Editing a nanobody against a helical DUF4164 protein

The surface in question is helical and rich in charged and polar side chains, with the occasional aromatic or aliphatic one among them. It belongs to a DUF4164 domain-containing protein from Alphaproteobacteria, and the binder is a 118-residue nanobody. All structures and outcomes here are computed, so each change in binding is a prediction rather than a measurement.

The target sequence, possibly one domain of the protein: MSLSPHDFNLRNHCRSLRTEMAGVRSDLSRLETERSDLRQEWERITSERHDGATGDRLEAIKAEQGRLRGRINVSETLIRQANERLKALTNDWDISGCNRA

The starting nanobody: QVQLVESGGGLVRPGGSLRLSCAASGSGFGDYMMGWYRQAPGKQRELVARIGTLGITKYADSVKGRFTISRDNAKNAVYLQMNSLKPEDTAVYYCNAIDIWDTDGEYWGQGTQVTVSS

Co-folded model of the target and the binder:
């Protein structure tokens, strides 16, 4: 016995949402690991600066901090975008009634 | 902005132990590297121990094996357990916080006196 057009379309929609939500969650996990690694590196070089680096070494640290700050900013933007996407998908999932499908 | 208040200092005999506490007020504690510094009379302030936001620690060579830094992010607190104290550990101990995202964001407590003497 085949599904009605409505039930068939809803099931396909919920399946598509489930697939995309899983992908976004996987991306978030990867991005959060990358952010943690960048944060650890930032703390290491910031600690060296506070431990009294001077002269050429201090200037090298400042340049490294600048480059690392850029990478951290990109990472945080990507995490924010992924969280916003997951929120939108979750809302569509709820409004569509996918928990009952 | 963060305010730091140290406690736990005092007078102790050589070989004794003390535990210093630093209470932080304000938001964003999880984004601060926390540390203990000390300054003896006539000497420059020196790092004793630091603990990063991810729990990675660093110790001055003179205290390795005797002192342990720890943090409790739920209580906004950092601790320094000092064992096997020596007269040369006598100093004012300061809590320090460094905002990992603002290289000018550094904060100090008022200090607590530790005296190791017979």
């Amino acid at each position: 016995m085949s599904l009605s057009p409505h039930d068939f379309n809803l099931r396909n929609h919920c399946r598509s949402l489930r697939t995309e939500m899983a992908g976004v969650r996987s991306d978030l996990s990867r991005l959060e690991t990358e952010r943690s690694d960048l944060r650890q590196e930032w703390e290491r070089i910031t600690s060296e600066r506070h431990d009294g680096a001077t002269g050429d070494r201090l200037e090298a640290i400042k340049a490294e901090q600048g480059r690392l700050r850029g990478r951290i900013n990109v990472s945080e933007t990507l995490i924010r975008q992924a969280n916003e996407r997951l929120k939108a998908l979750t809302n569509d999932w709820d409004i569509s009634g996918c928990n009952r499908a | 902005q963060v305010q730091l208040v140290e406690s736990g200092g005092g007078l102790v005999r050589p070989g004794g132990s003390l535990r210093l506490s630093c209470a932080a007020s304000g938001s964003g504690f999880g984004d601060y590297m926390m540390g203990w510094y000390r300054q003896a009379p006539g000497k420059q302030r020196e790092l004793v121990a630091r603990i990063g936001t991810l729990g990675i620690t660093k110790y001055a060579d003179s205290v390795k094996g005797r002192f342990t830094i720890s943090r409790d992010n739920a209580k906004n607190a950092v601790y320094l357990q000092m064992n096997s104290l020596k007269p040369e550990d006598t100093a004012v101990y300061y809590c320090n916080a460094i905002d990992i995202w603002d290289t000018d964001g550094e904060y100090w407590g008022q200090g607590t006196q530790v005296t190791v003497s017979s």

Residues are numbered sequentially along each chain, without an antibody numbering scheme. Each candidate is made from the template, meaning the best design so far, and compared with it. The first template is the starting nanobody, which has no reliable modelled placement on the target.

Q: What does Ile100→Leu do in the binder's CDR3 loop?

A: Predicted binding is about the same, and the template stays. Leucine moves the branch of this hydrophobic side chain one carbon outward, but neither version docks convincingly, so there are no contacts to compare.

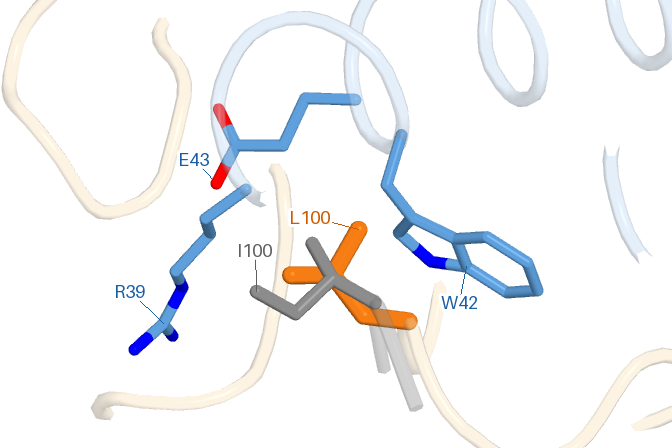
Ile100→Leu near target Arg39, Trp42 and Glu43, with the old side chain in gray, the new one in orange and target residues in blue. The close-ups each come from a single predicted structure, whose polar contacts are dashed; the text counts only contacts that most of the models share.

Q: What about Thr103→Trp, further along CDR3?

A: The candidate is level with the template by the score and is set aside. A large aromatic ring replaces a small polar group, yet the nanobody's position remains uncertain.

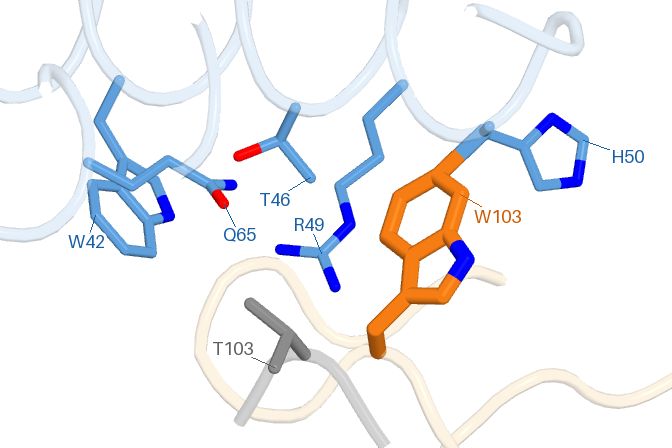
Thr103→Trp with target Trp42, Thr46, Arg49, His50 and Gln65.

Q: How does Ile56→Phe fare in CDR2?

A: It is expected neither to help nor to hurt, and is not kept. Phenylalanine offers a broader, flatter hydrophobic surface, but no dependable binding arrangement emerges.

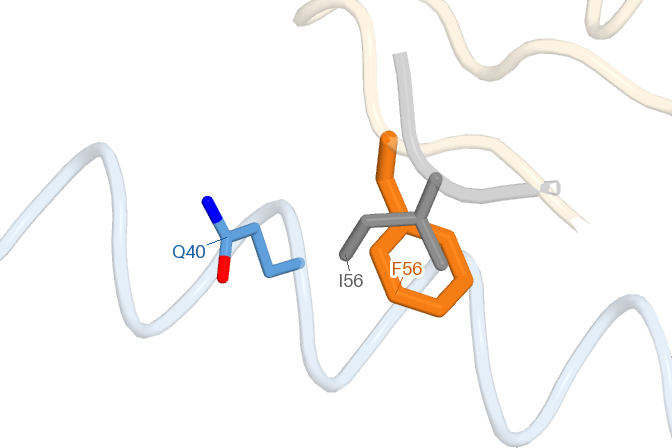
Ile56→Phe beside target Gln40.

Q: And Thr53→Tyr, in the same loop?

A: Predicted binding hardly changes, so the template stands. Tyrosine carries a hydroxyl much farther from the backbone than threonine does. With both designs poorly placed, the tie says little about what this position prefers.

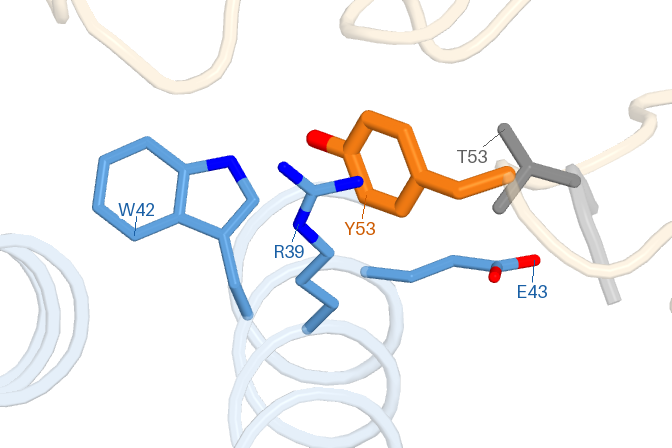
Thr53→Tyr with target Arg39, Trp42 and Glu43.

Q: What happens with Thr103→Ile in CDR3?

A: This candidate is a better predicted binder and becomes the template. The nanobody now settles into a credible position, with its Ile103 resting against the target's His50. Isoleucine keeps threonine's branched shape and replaces the hydroxyl with hydrocarbon, which can lie against a histidine ring. Since tryptophan brought no gain here, fit probably matters more than sheer hydrophobic area.

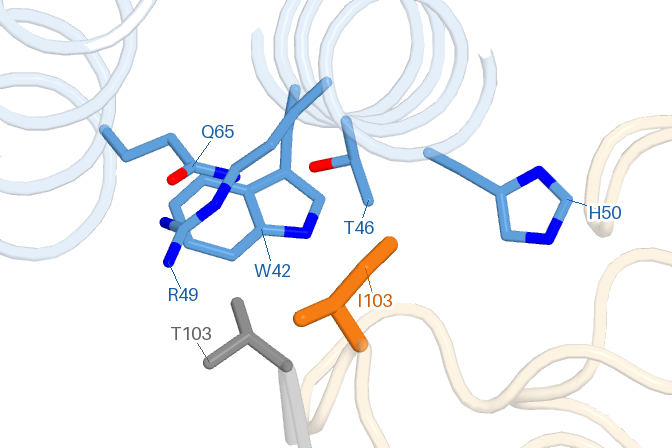
Thr103→Ile with target Trp42, Thr46, Arg49, His50 and Gln65.

Q: What is the effect of Arg50→Asp in CDR2?

A: Predicted binding is weaker, and the edit is dropped. The template's Arg50 makes a hydrogen bond to target Ser47 and a salt bridge with target Asp51. With aspartate, the model can no longer place the nanobody reliably. A short, negative side chain cannot replace that bridge and may be repelled by Asp51.

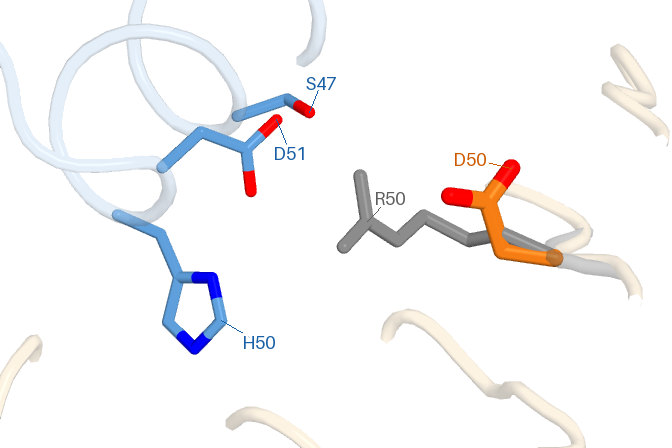
Arg50→Asp with target Ser47, His50 and Asp51, the candidate overlaid on the template's pose.

Q: How does Ile100→Leu fare with Ile103 in place?

A: The candidate is superior by the score and takes over as the template. The binder's Ile100 lay against target Glu43, with a backbone hydrogen bond to Trp42. Leu100 instead nestles against target Trp42 and Ile72, and its backbone bonds to Arg69. Nearby, binder Ile98 gains contact with target Thr46, and binder Trp101 with target Asn73.

An indole ring and an aliphatic side chain are more natural company for a hydrophobic residue than a glutamate is, which may explain the gain. The same edit made no difference in the starting nanobody, so a tie in a poorly docked design does not rule an edit out.

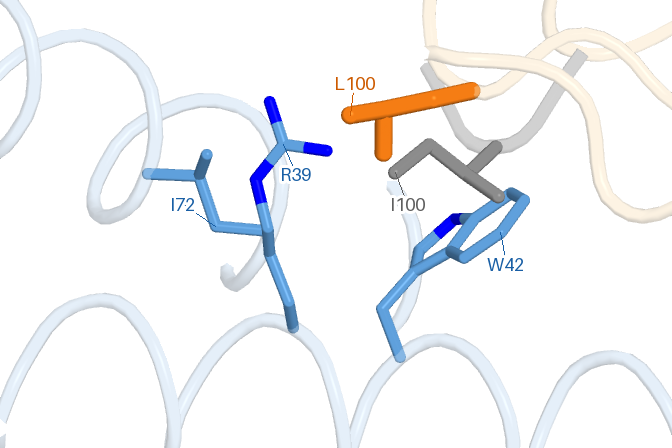
Ile100→Leu with target Arg39, Trp42 and Ile72, the earlier binder overlaid on the new pose.

Q: What does Arg50→Tyr do in CDR2?

A: It is expected to hurt, and arginine stays. Tyr50 lies against target Ser47 and His50, but lacks arginine's hydrogen bond to Ser47 and salt bridge with Asp51. The surrounding contacts shift too. Binder Met33 moves from target Glu43 to Ser47 and His50, and binder Tyr37 gains a hydrogen bond to His50. Meanwhile binder Leu54 leaves target Ser36, and the Leu100 backbone loses target Arg69. The new packing apparently cannot make up for these losses.

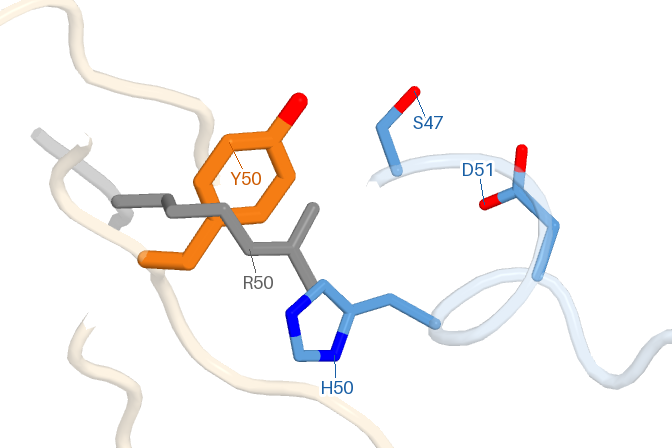
Arg50→Tyr with target Ser47, His50 and Asp51.

Q: What comes of Leu100→Ser in CDR3?

A: The result is a far poorer predicted binder, and it is discarded. Leucine covers target Trp42 and Ile72 while its backbone bonds to Arg69; with serine, the whole placement becomes uncertain. Serine has the same backbone groups but is too small and polar to cover that patch, suggesting that leucine's hydrophobic side chain is an anchor.

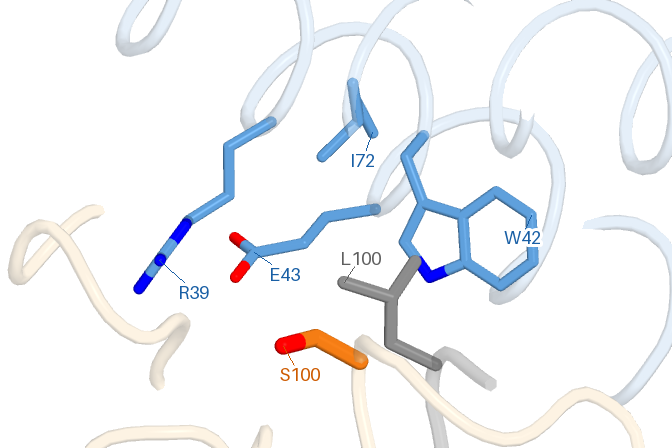
Leu100→Ser with target Arg39, Trp42, Glu43 and Ile72.

Q: How about Asp99→Tyr, next door in CDR3?

A: Predicted binding is stronger, and Tyr99 joins the template. Both the old and new residues only graze target Trp42, so direct contact does not explain the gain. The new contact is farther along the loop, where binder Ile103 meets target Lys62. Trading a negative charge for an aromatic ring may change how CDR3 sits.

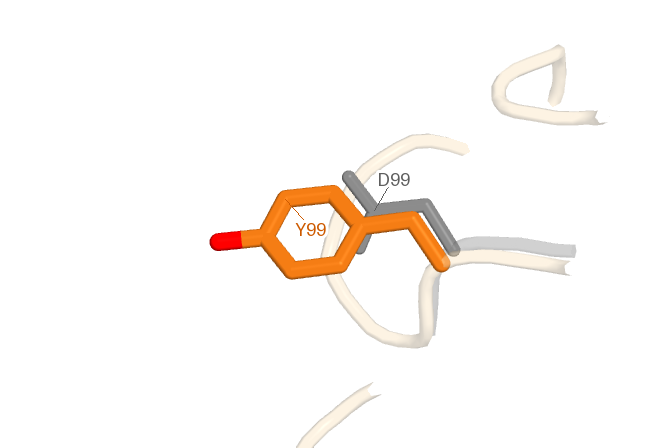
Asp99→Tyr, with no target residue close enough to be drawn.

Q: What follows from Gly52→Ser in CDR2?

A: The candidate is far inferior by the score, so glycine is retained. Gly52 just brushes target Glu43, and with serine the nanobody loses its reliable placement. So light a contact hardly accounts for the drop. There may be no room for a side chain, or the loop may need a backbone shape that glycine adopts more easily.

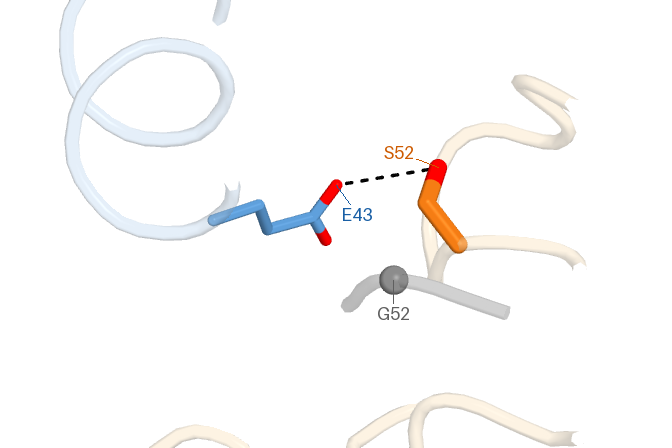
Gly52→Ser beside target Glu43.

Q: What does Leu54→Phe do in that loop?

A: It is expected to hurt greatly and is not carried forward. Phenylalanine touches target Ser36 and Arg39 just as leucine does, but other contacts rearrange. Binder Met33 loses target Trp42, and binder Arg50 loses its hydrogen bond and packing with target Ser47. Binder Leu100 picks up target Glu43 and a backbone bond to Trp42, while binder Trp101 also meets Trp42. The larger, stiffer ring may push the nanobody into a less favorable seat.

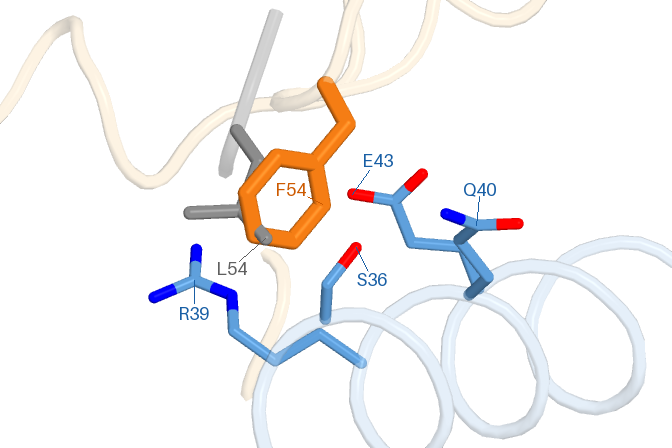
Leu54→Phe with target Ser36, Arg39, Gln40 and Glu43.

Q: How does the template respond to Thr53→Asn in CDR2?

A: Predicted binding is much weaker, and Thr53 stays. Threonine hydrogen-bonds to target Arg39 and Glu43, and its backbone also bonds to Glu43. The asparagine candidate has no trustworthy docked position. Both residues can donate and accept hydrogen bonds, so the likely difference is geometry: threonine holds its polar group closer to the backbone.

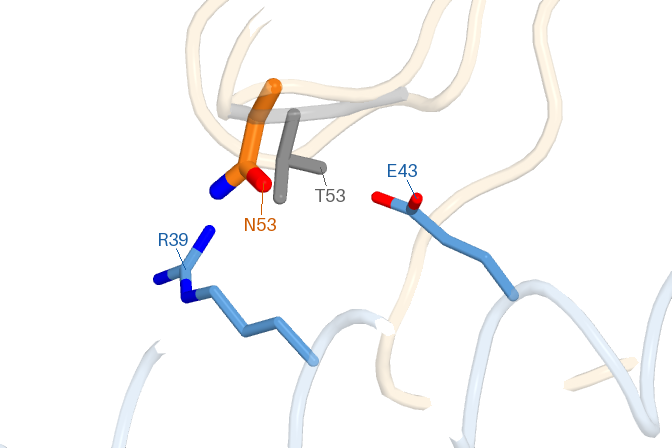
Thr53→Asn with target Arg39 and Glu43, the candidate overlaid on the template's pose.

Q: What happens with Tyr99→Asn in CDR3?

A: This is a poorer predicted binder, and the template is unchanged. Asparagine skims target Trp42 much as tyrosine does. Elsewhere, binder Met33 loses Trp42, and binder Ile103 loses both its contact with target Lys62 and a backbone hydrogen bond to target Arg49. Asparagine is neutral, so removing aspartate's charge is probably not the whole reason for tyrosine's advantage. The ring itself may support the loop.

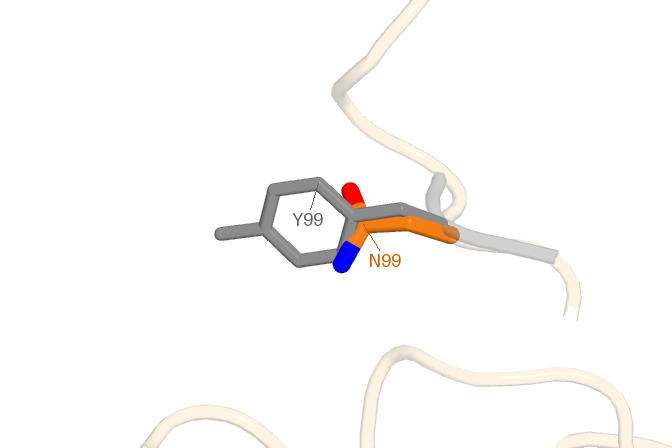
Tyr99→Asn, with no target residue near enough to appear.

Q: And Tyr99→Trp?

A: The two are about equal by the score, and tyrosine is kept. Tryptophan likewise makes only glancing contact with target Trp42. Binder Leu54 gains target Gln40, while binder Thr53 loses its hydrogen bond to target Arg39 and binder Asp104 its salt bridge with target Arg49. Taken together, the variants at 99 suggest that a large aromatic suits the position better than a small polar residue.

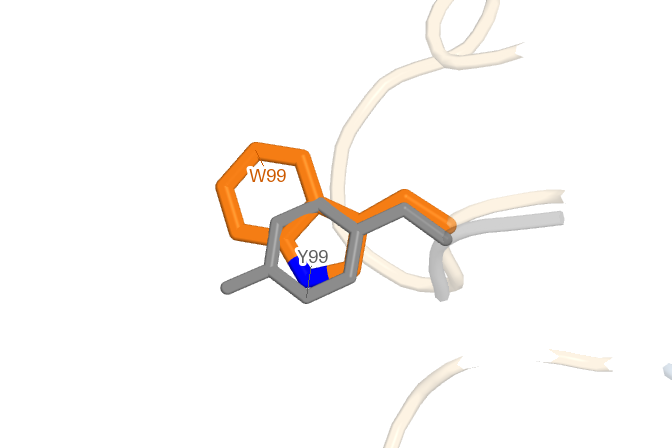
Tyr99→Trp, with no target residue within drawing range.

Q: What does Ile103→Gln do in CDR3?

A: It is expected to help, and this candidate becomes the template. Gln103 keeps isoleucine's backbone hydrogen bond to target Arg49 and its packing against Lys62, and adds hydrogen bonds to target Gln65 and Arg69. Glutamine's methylene groups can still lie along a lysine, while its amide reaches polar partners that isoleucine cannot bond with. Those bonds plausibly explain the gain, and a position first improved by a hydrophobic residue improves again with a long polar one.

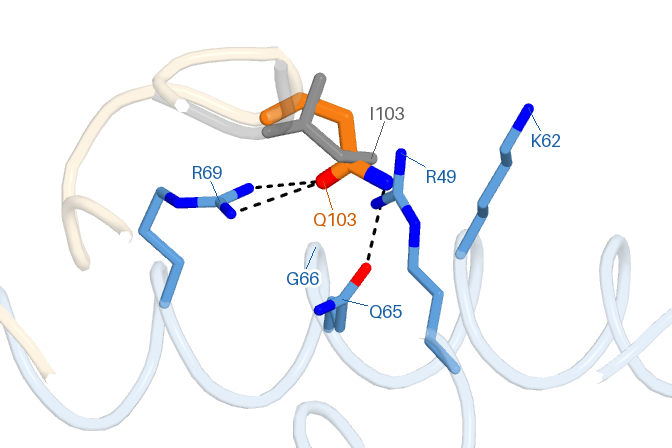
Ile103→Gln with target Arg49, Lys62, Gln65, Gly66 and Arg69.

Q: How does Ile56→Leu fare in CDR2?

A: Predicted binding is essentially unchanged, so Ile56 remains. Either side chain rests against target Gln40, and this contact seems indifferent to where the branch falls.

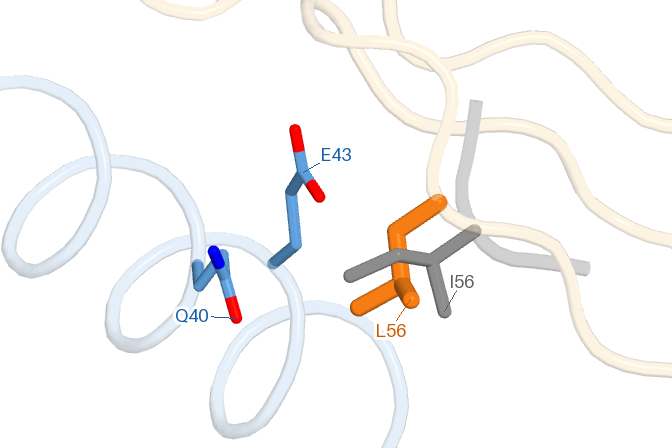
Ile56→Leu with target Gln40 and Glu43.

Q: What about Arg50→Ile in the same loop?

A: The candidate is a much poorer predicted binder and is set aside. Ile50 touches target His50 but gives up arginine's contacts with Ser47 and its salt bridge with Asp51. In CDR3, the Gln103 backbone bond and the Asp104 salt bridge to target Arg49 also disappear. Acidic, aromatic and aliphatic replacements all fall short, which points to arginine's combination of reach, positive charge and hydrogen bonding.

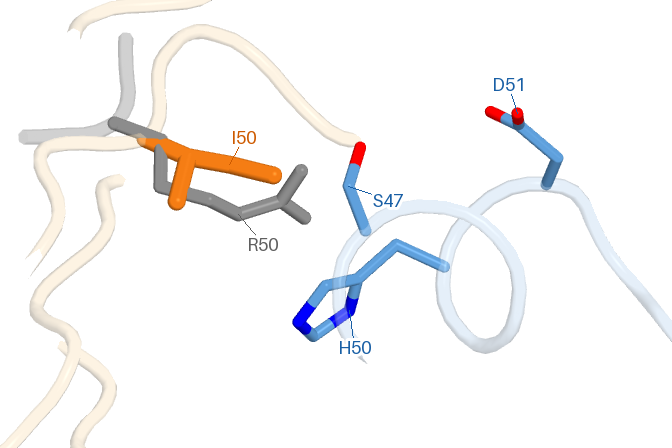
Arg50→Ile with target Ser47, His50 and Asp51.

The best design overall carries Asp99→Tyr/Ile100→Leu/Thr103→Gln, all in CDR3, with position 103 passing through isoleucine on the way. Its predicted binding is far stronger than that of the starting nanobody, though the modelled interface is only moderately confident.

Its sequence: QVQLVESGGGLVRPGGSLRLSCAASGSGFGDYMMGWYRQAPGKQRELVARIGTLGITKYADSVKGRFTISRDNAKNAVYLQMNSLKPEDTAVYYCNAIYLWDQDGEYWGQGTQVTVSS

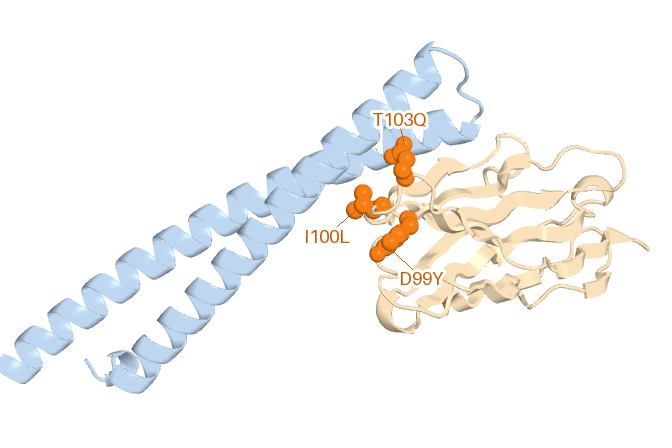
The whole final complex, with the target in pale blue, the binder in pale orange and side chains that differ from the start as orange spheres.

What does this target want from a binder? The predictions favor a hydrophobic anchor surrounded by well-matched polar contacts. Leucine at binder position 100 covers target Trp42 and Ile72, and glutamine at 103 bonds to target Gln65 and Arg69. An aromatic at 99 appears to help indirectly. In CDR2, the preferred residues are arginine at 50 for target Ser47 and Asp51, glycine at 52, threonine at 53 for target Glu43, and leucine at 54 against target Ser36 and Arg39. Position 56 accepts isoleucine or leucine against target Gln40.

Other modelled contacts are untested by edits. Binder Met33 and Ile98 share target Trp42 and Thr46, binder Trp101 lies against target Arg69, Ile72 and Asn73, and binder Glu106 meets target His50. Binder Asp31, Lys58 and Asp104 form salt bridges with target Arg39, Asp51 and Arg49, respectively.

The predictions argue against small polar residues at binder positions 99 and 100, against giving up the arginine at 50, and against enlarging the residues at 52 to 54, where even modest changes weaken predicted binding sharply once the nanobody is docked.